Interviewer: The target is a DUF4833 domain-containing protein from Flavobacterium, or possibly one domain of it: MKKIWFLLFVSLSMQAQKGYPTPTITDNHLFYIQHSKNHNTFVYEANFDDSKFDDAEPIKIHRVAYTKGGVKEELTKIQRKLAYGVDVRKLKENHYEFTLVSYPDKKLYLELGPKDKPQVKTVVNGKKMILARMYLSMEESKSIKPKVEYIDFYGIDPETKKEIKERFFMK

The starting binder is a nanobody, numbered sequentially along its chain: DVQLQASGGGSVQAGGSLRLSCVASQNIFDEYAVGWYRQVPGSQRERVALIIDIAIYYAGSVEGRFTISRDNAKNSIYLQMNNLKPEDSAVYYCRAENDRDYWGQGTQVTVSS

Predicted complex (target, then binder):
Amino acid sequence: MKKIWFLLFVSLSMQAQKGYPTPTITDNHLFYIQHSKNHNTFVYEANFDDSKFDDAEPIKIHRVAYTKGGVKEELTKIQRKLAYGVDVRKLKENHYEFTLVSYPDKKLYLELGPKDKPQVKTVVNGKKMILARMYLSMEESKSIKPKVEYIDFYGIDPETKKEIKERFFMK
Amino acid sequence: DVQLQASGGGSVQAGGSLRLSCVASQNIFDEYAVGWYRQVPGSQRERVALIIDIAIYYAGSVEGRFTISRDNAKNSIYLQMNNLKPEDSAVYYCRAENDRDYWGQGTQVTVSS
Repeated sequence: MKKIWFLLFVSLSMQAQKGYPTPTITDNHLFYIQHSKNHNTFVYEANFDDSKFDDAEPIKIHRVAYTKGGVKEELTKIQRKLAYGVDVRKLKENHYEFTLVSYPDKKLYLELGPKDKPQVKTVVNGKKMILARMYLSMEESKSIKPKVEYIDFYGIDPETKKEIKERFFMK
Repeated sequence: DVQLQASGGGSVQAGGSLRLSCVASQNIFDEYAVGWYRQVPGSQRERVALIIDIAIYYAGSVEGRFTISRDNAKNSIYLQMNNLKPEDSAVYYCRAENDRDYWGQGTQVTVSS
């Protein structure tokens, strides 16, 4: 009994925020984004087949729509262009640098990890991680404009293999 | 069927300020990109400002002078327009966009020299 219950807690740091849909994890899963402005989950997947990324579109993105019972939906053109899309630069075969279009100062790296499985690496507060998910907390400012207060990055330390969380404050 | 109602237009001297409001008949902010467009007679509608969840867009001609905001409790968005110029004169429309596309009726802004 206690051993089964203890195993259910093993992946708590990888668990989606409470009240948000948890995405189905596929072989090409990279990471997902959730934020304080709605309860949707935005899922990033490698466009990877036969040991090769699609150079024209190495990352595919969809949303899991909370208000529609967790249905998978395409991003709208505006969401892709201005909010959740990516800008990608090829570094070498099966290695890309990319950013979120809404957060261009944060570099992310698409690559092959152990057993040639696609993964995303980044550095947050000087710590390397294999990214699993991000949570963006928006400021509750009422006066001028919405902005992100902090981003929680959840992932795995590539050296220790332990789950880590790093909070990055915007400003 | 989302209904949008824009208000707050009017006449003002150059350098003045106006605040536009757009009220929705239901919650539009979880699933929609929401914002403001403007149109001068004889021209196409121009995107002015847009909120897309965590992202915000401003047209270059209004950046620093206009501020878009939202009030979820009132199902409303606002456009604070400061340091208005004659070239800001237009009909302003609010819009909510997702699978469907909803436009409010226009509200006229006129800026005199």

Where do they meet?

Designer: The nanobody's CDR2 lies against the target's helical residues Ile78, Leu82, Ala83 and Tyr84, and strand residues His35, Leu136 and Met138. CDR1 and CDR3 reach a polar patch including target Asn38, Asn40, Arg63, Thr67 and Lys68. All structures and binding outcomes here are computed, and none has been measured.

Interviewer: Take arginine in place of Ile52 and serine in place of Tyr57, in CDR2. Both original residues touch target Leu82, and Ile52 also meets Ile78, Gln79 and Ala83. Does this enhance predicted binding?

Designer: No, it greatly reduces it, and no reliable pose emerges. A charge against a greasy helix and the loss of a ring could both hurt. The start remains the working design.

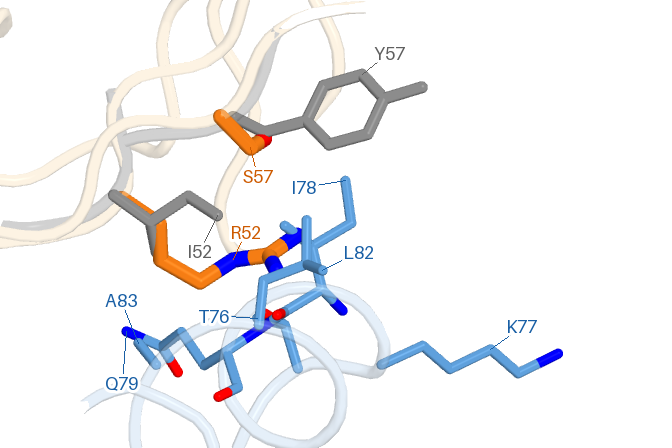
Arginine replacing Ile52 and serine replacing Tyr57, overlaid on the earlier pose near target Ile78 and Leu82, with old side chains gray, new ones orange and target residues blue. Here and below, any dashes link polar atoms that lie close in one sampled model; the text goes by what most predictions agree on, which may be fewer bonds.

Interviewer: Is phenylalanine in place of Tyr57, against target Leu82, expected to raise or lower affinity?

Designer: Neither, so it isn't kept. The ring still meets Leu82, suggesting the hydroxyl is dispensable, though the nanobody's framework Thr67 loses touch with target Ile144.

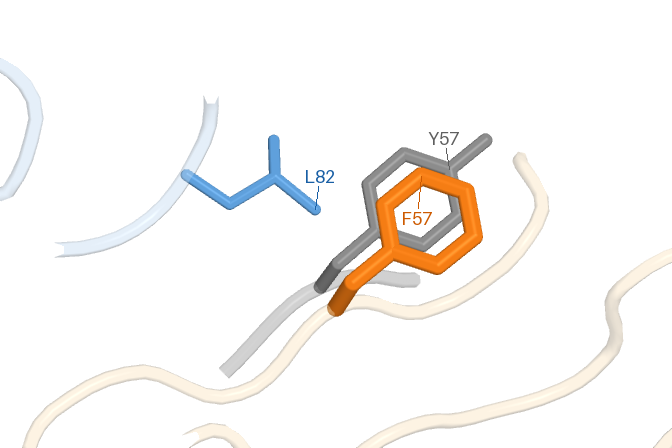
Phenylalanine replacing Tyr57, beside target Leu82.

Interviewer: CDR2's Ile54 nestles among target His35, Tyr84, Leu136 and Met138. Which way does predicted affinity move with tryptophan there?

Designer: Downward, and the pose becomes uncertain. That hollow is probably too small for a double ring.

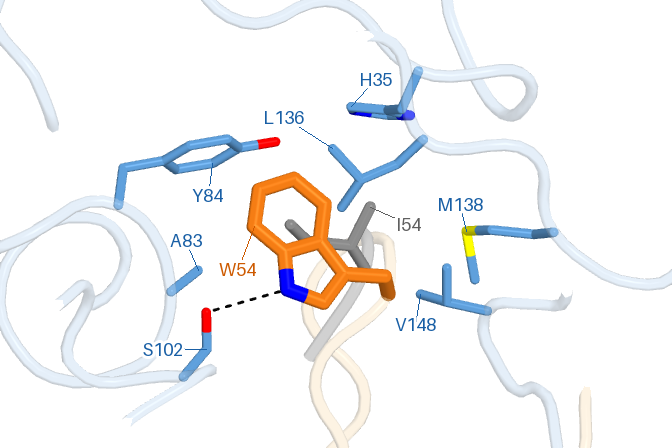
Tryptophan replacing Ile54, among target His35, Tyr84, Leu136 and Met138.

Interviewer: Now threonine in place of Leu50, with arginine in place of Ile52. Both original CDR2 residues lean on target Ile78. Is this predicted to be a poorer binder than the working design?

Designer: Yes, far poorer, with no dependable pose. Both designs carrying Arg52 fare badly, which fits a helix that prefers nonpolar partners, but neither isolates the arginine.

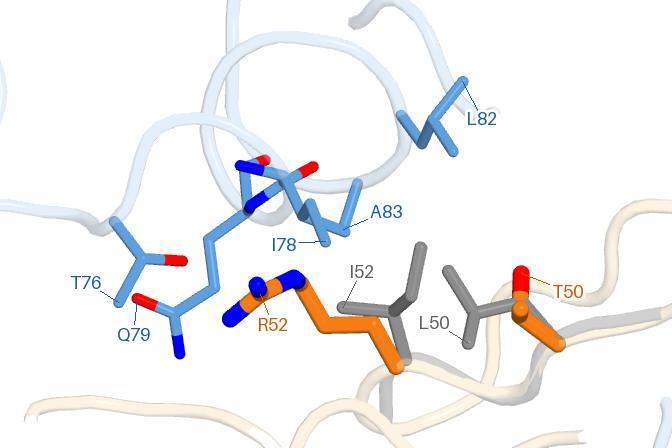
Threonine replacing Leu50 and arginine replacing Ile52, overlaid on the earlier pose near target Ile78 and Leu82.

Interviewer: In CDR1, Glu31 hydrogen-bonds to target Thr67 but sits near the similarly charged Glu73. Does serine in its place enhance modelled binding?

Designer: No, it reduces it, and the complex can't be placed with confidence. Glutamate's reach or charge apparently outweighs any repulsion.

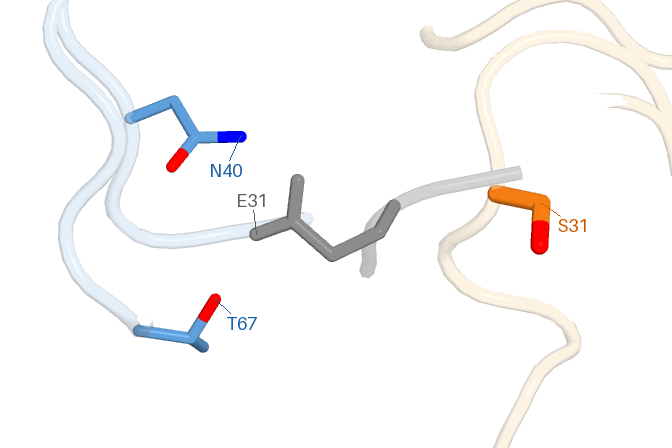
Serine replacing Glu31, overlaid on the earlier pose near target Asn40 and Thr67.

Interviewer: Consider tryptophan in place of Ala33 and threonine in place of Asp53. CDR1's Ala33 grazes target Ile78, while CDR2's Asp53 touches His35 and Tyr84 and hydrogen-bonds to Asn38 and Tyr84. Is the pair expected to enhance or reduce affinity?

Designer: To reduce it sharply, leaving no trustworthy pose. Crowding at 33, lost hydrogen bonds at 53, or both could be responsible.

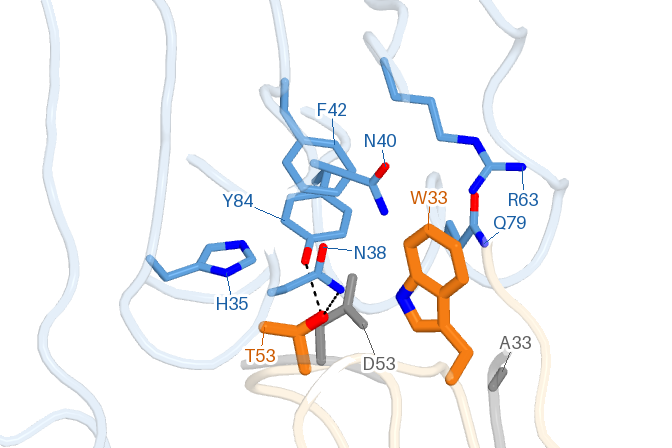
Tryptophan replacing Ala33 and threonine replacing Asp53, with target His35, Asn38, Arg63 and Tyr84.

Interviewer: And with tyrosine in place of Ala33, by target Ile78, alongside that same threonine in place of the hydrogen-bonding Asp53, where does predicted affinity go?

Designer: Far downward, again without a settled pose. Both designs add a ring and remove the aspartate, so the causes remain entangled.

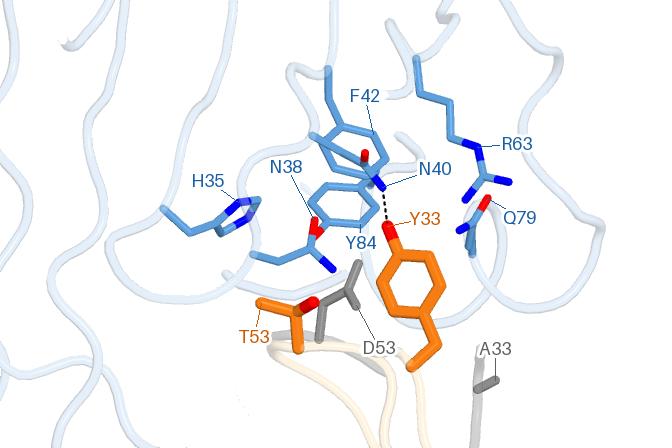
Tyrosine replacing Ala33 and threonine replacing Asp53, with target His35, Asn38, Arg63 and Tyr84.

Interviewer: Next, histidine in place of Glu31, the partner of target Thr67, and valine in place of CDR2's Ile51, which touches target Pro146. Is this a poorer binder in the predictions?

Designer: Yes, poorer, and its pose is doubtful. Losing the glutamate would fit the serine result, though the shorter valine may contribute.

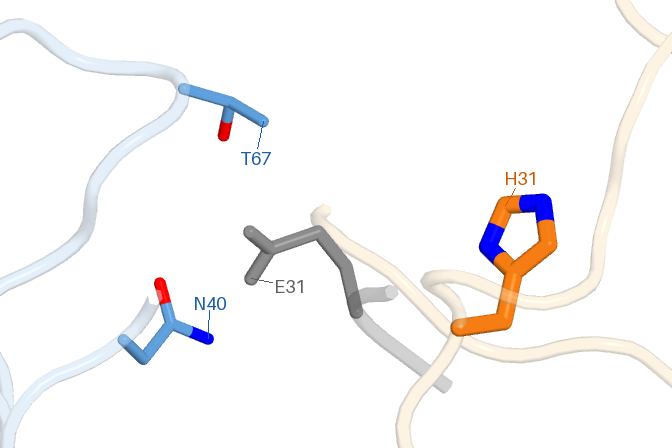
Histidine replacing Glu31, near target Asn40 and Thr67.

Interviewer: CDR1's Asp30 rests on target Asn38, with backbone hydrogen bonds to Asn38 and Asn40. Does glycine in its place enhance predicted binding?

Designer: No, binding is about the same, and the working design stands. Glycine only brushes target Lys37 and Asn38, but the nanobody's Glu31 gains a hydrogen bond to Asn40, perhaps compensating.

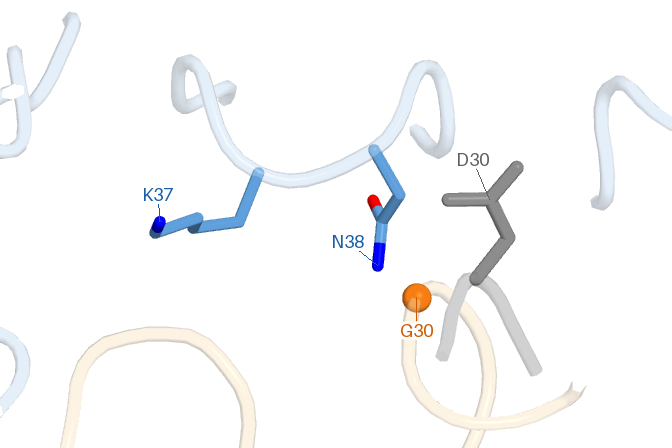
Glycine replacing Asp30, near target Lys37 and Asn38.

Interviewer: CDR2's Tyr58 just skims target Lys145. Is phenylalanine in its place expected to help or hurt affinity?

Designer: Neither, and it is set aside. The new ring has no lasting target contact, and the nanobody's Thr67 leaves target Ile144. The hydroxyl seems to matter little at this edge.

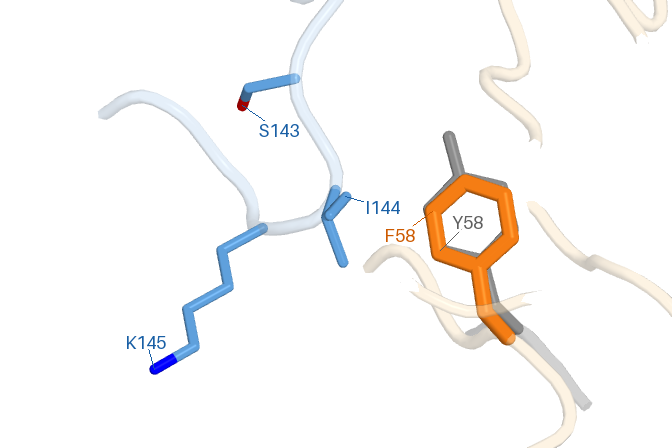
Phenylalanine replacing Tyr58, near target Ile144 and Lys145.

Interviewer: CDR2's Ala55 touches only target Ala83. Which direction does computed affinity take with phenylalanine there?

Designer: Upward, and this becomes the working design. The ring keeps Ala83 and reaches target Tyr84, Ser102 and Leu136, probably filling space that alanine leaves empty. Its neighbors adjust: Ile54 trades target Tyr84 for Lys37, Ile52 loses Gln79, and Glu31 gains a salt bridge to Lys68.

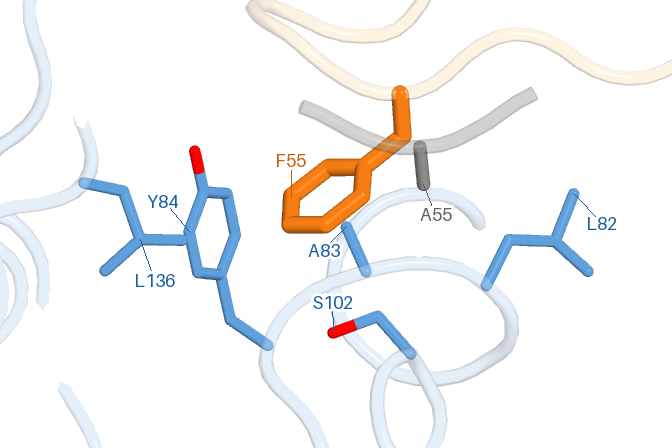
Phenylalanine replacing Ala55, among target Ala83, Tyr84, Ser102 and Leu136.

Interviewer: So Glu31 now pairs with target Lys68 as well as Thr67. With glutamine in its place, is the binder predicted to be poorer?

Designer: Yes, much poorer, with no convincing pose. Glutamine has similar length and can still hydrogen-bond, so the negative charge is the likely requirement. Serine and histidine lack it too.

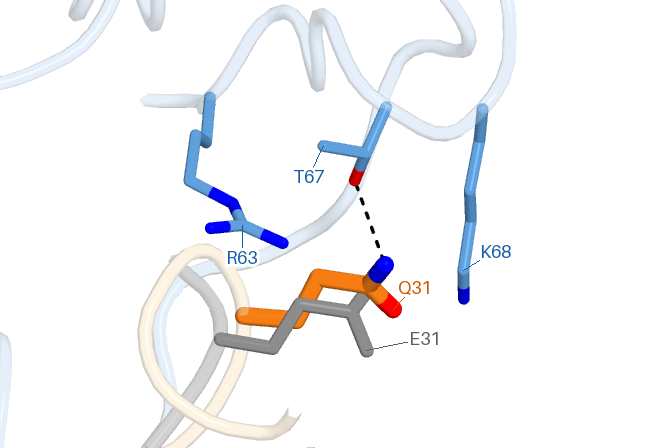
Glutamine replacing Glu31, near target Arg63, Thr67 and Lys68.

Interviewer: Tyr58 has no stable target contact in the working design. Does arginine in its place enhance modelled binding?

Designer: No, it reduces it. Arginine finds no partner either, so direct contacts don't explain this. Elsewhere, the nanobody's Arg47 and Asp99 approach like charges on target Lys81 and Glu73, and Glu31 loses its salt bridge, so the effect may be indirect.

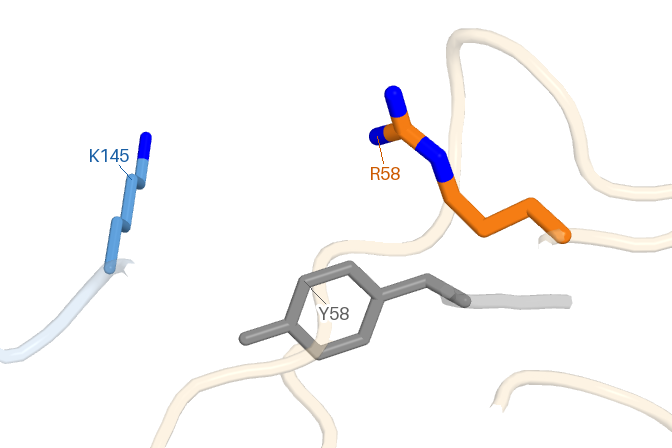
Arginine replacing Tyr58, near target Lys145.

Interviewer: Take phenylalanine in place of Tyr57 with glycine in place of CDR3's Asn98. Tyr57 now lies on target Leu82 and hydrogen-bonds to its backbone, while Asn98 grazes target Thr76. Is the expected effect enhancing or reducing?

Designer: Enhancing, and both join Phe55 in the working design. Phe57 keeps the Leu82 packing without the hydrogen bond, and Gly98 still only grazes Thr76. Target Lys68 switches its salt bridge from Glu31 to Asp99, and Ala33 slips off target Ile78. Glycine may let CDR3 settle differently, but Phe57 alone was neutral in a different background, so neither replacement can claim the gain.

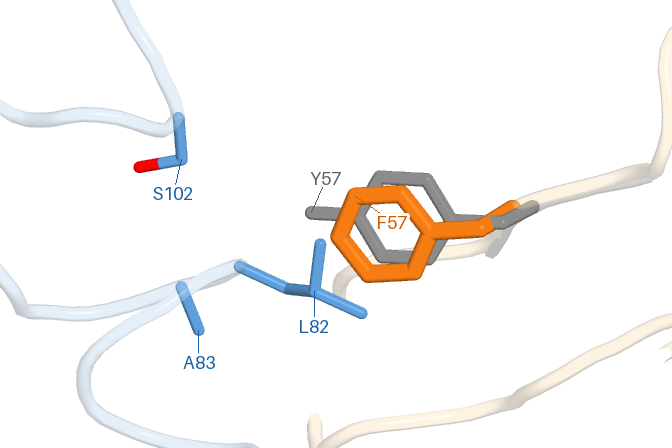
Phenylalanine replacing Tyr57, near target Leu82, Ala83 and Ser102.

Interviewer: Ile54 now touches target His35, Lys37, Leu136, Met138 and Val148. Which way does predicted affinity move with valine in its place?

Designer: Upward, and valine is kept. It touches the same residues, while Ala33 regains target Ile78 and Asp99 loses its salt bridge. The contacts don't clearly explain the gain, but a smaller side chain may fit more easily beside Phe55, consistent with tryptophan's poor showing.

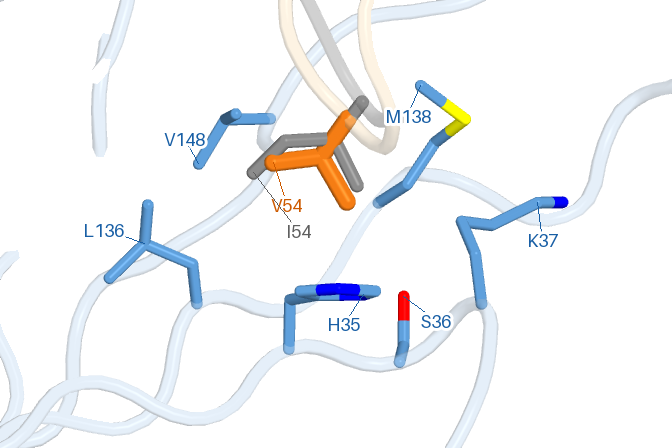
Valine replacing Ile54, among target His35, Lys37, Leu136, Met138 and Val148.

Interviewer: Which design is best overall?

Designer: That one, carrying Val54, Phe55, Phe57 and Gly98. It is predicted to bind far better than the start, with a confidently modelled interface. Its sequence is: DVQLQASGGGSVQAGGSLRLSCVASQNIFDEYAVGWYRQVPGSQRERVALIIDVFIFYAGSVEGRFTISRDNAKNSIYLQMNNLKPEDSAVYYCRAEGDRDYWGQGTQVTVSS

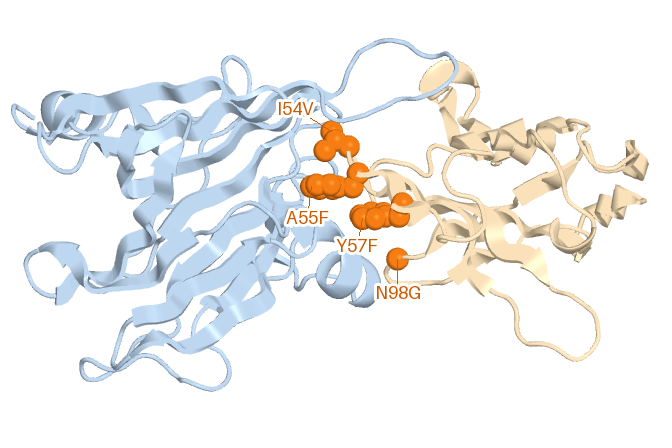
The whole final complex, with the target pale blue, the nanobody pale orange and side chains that differ from the start as orange spheres.

Interviewer: What does this target want from a binder?

Designer: The predictions favor a largely nonpolar CDR2 with carefully matched sizes: a compact residue at 54 against target Leu136 and Met138, phenylalanine at 55 reaching Tyr84, and a ring at 57 on Leu82. They favor glutamate at 31, which in the final model hydrogen-bonds to target Asn40 and Thr67 and forms a salt bridge with Arg63.

On evidence from paired replacements only, they favor Gly98 alongside Phe57, keeping Leu50 and Ile52 on target Ile78, a small residue at 33, and Asp53 bonded to target Tyr84. Position 30 tolerates glycine, and 58 tolerates phenylalanine. They argue against removing the charge at 31, tryptophan at 54, arginine at 58 and, less certainly, polar or charged side chains against the target's helix.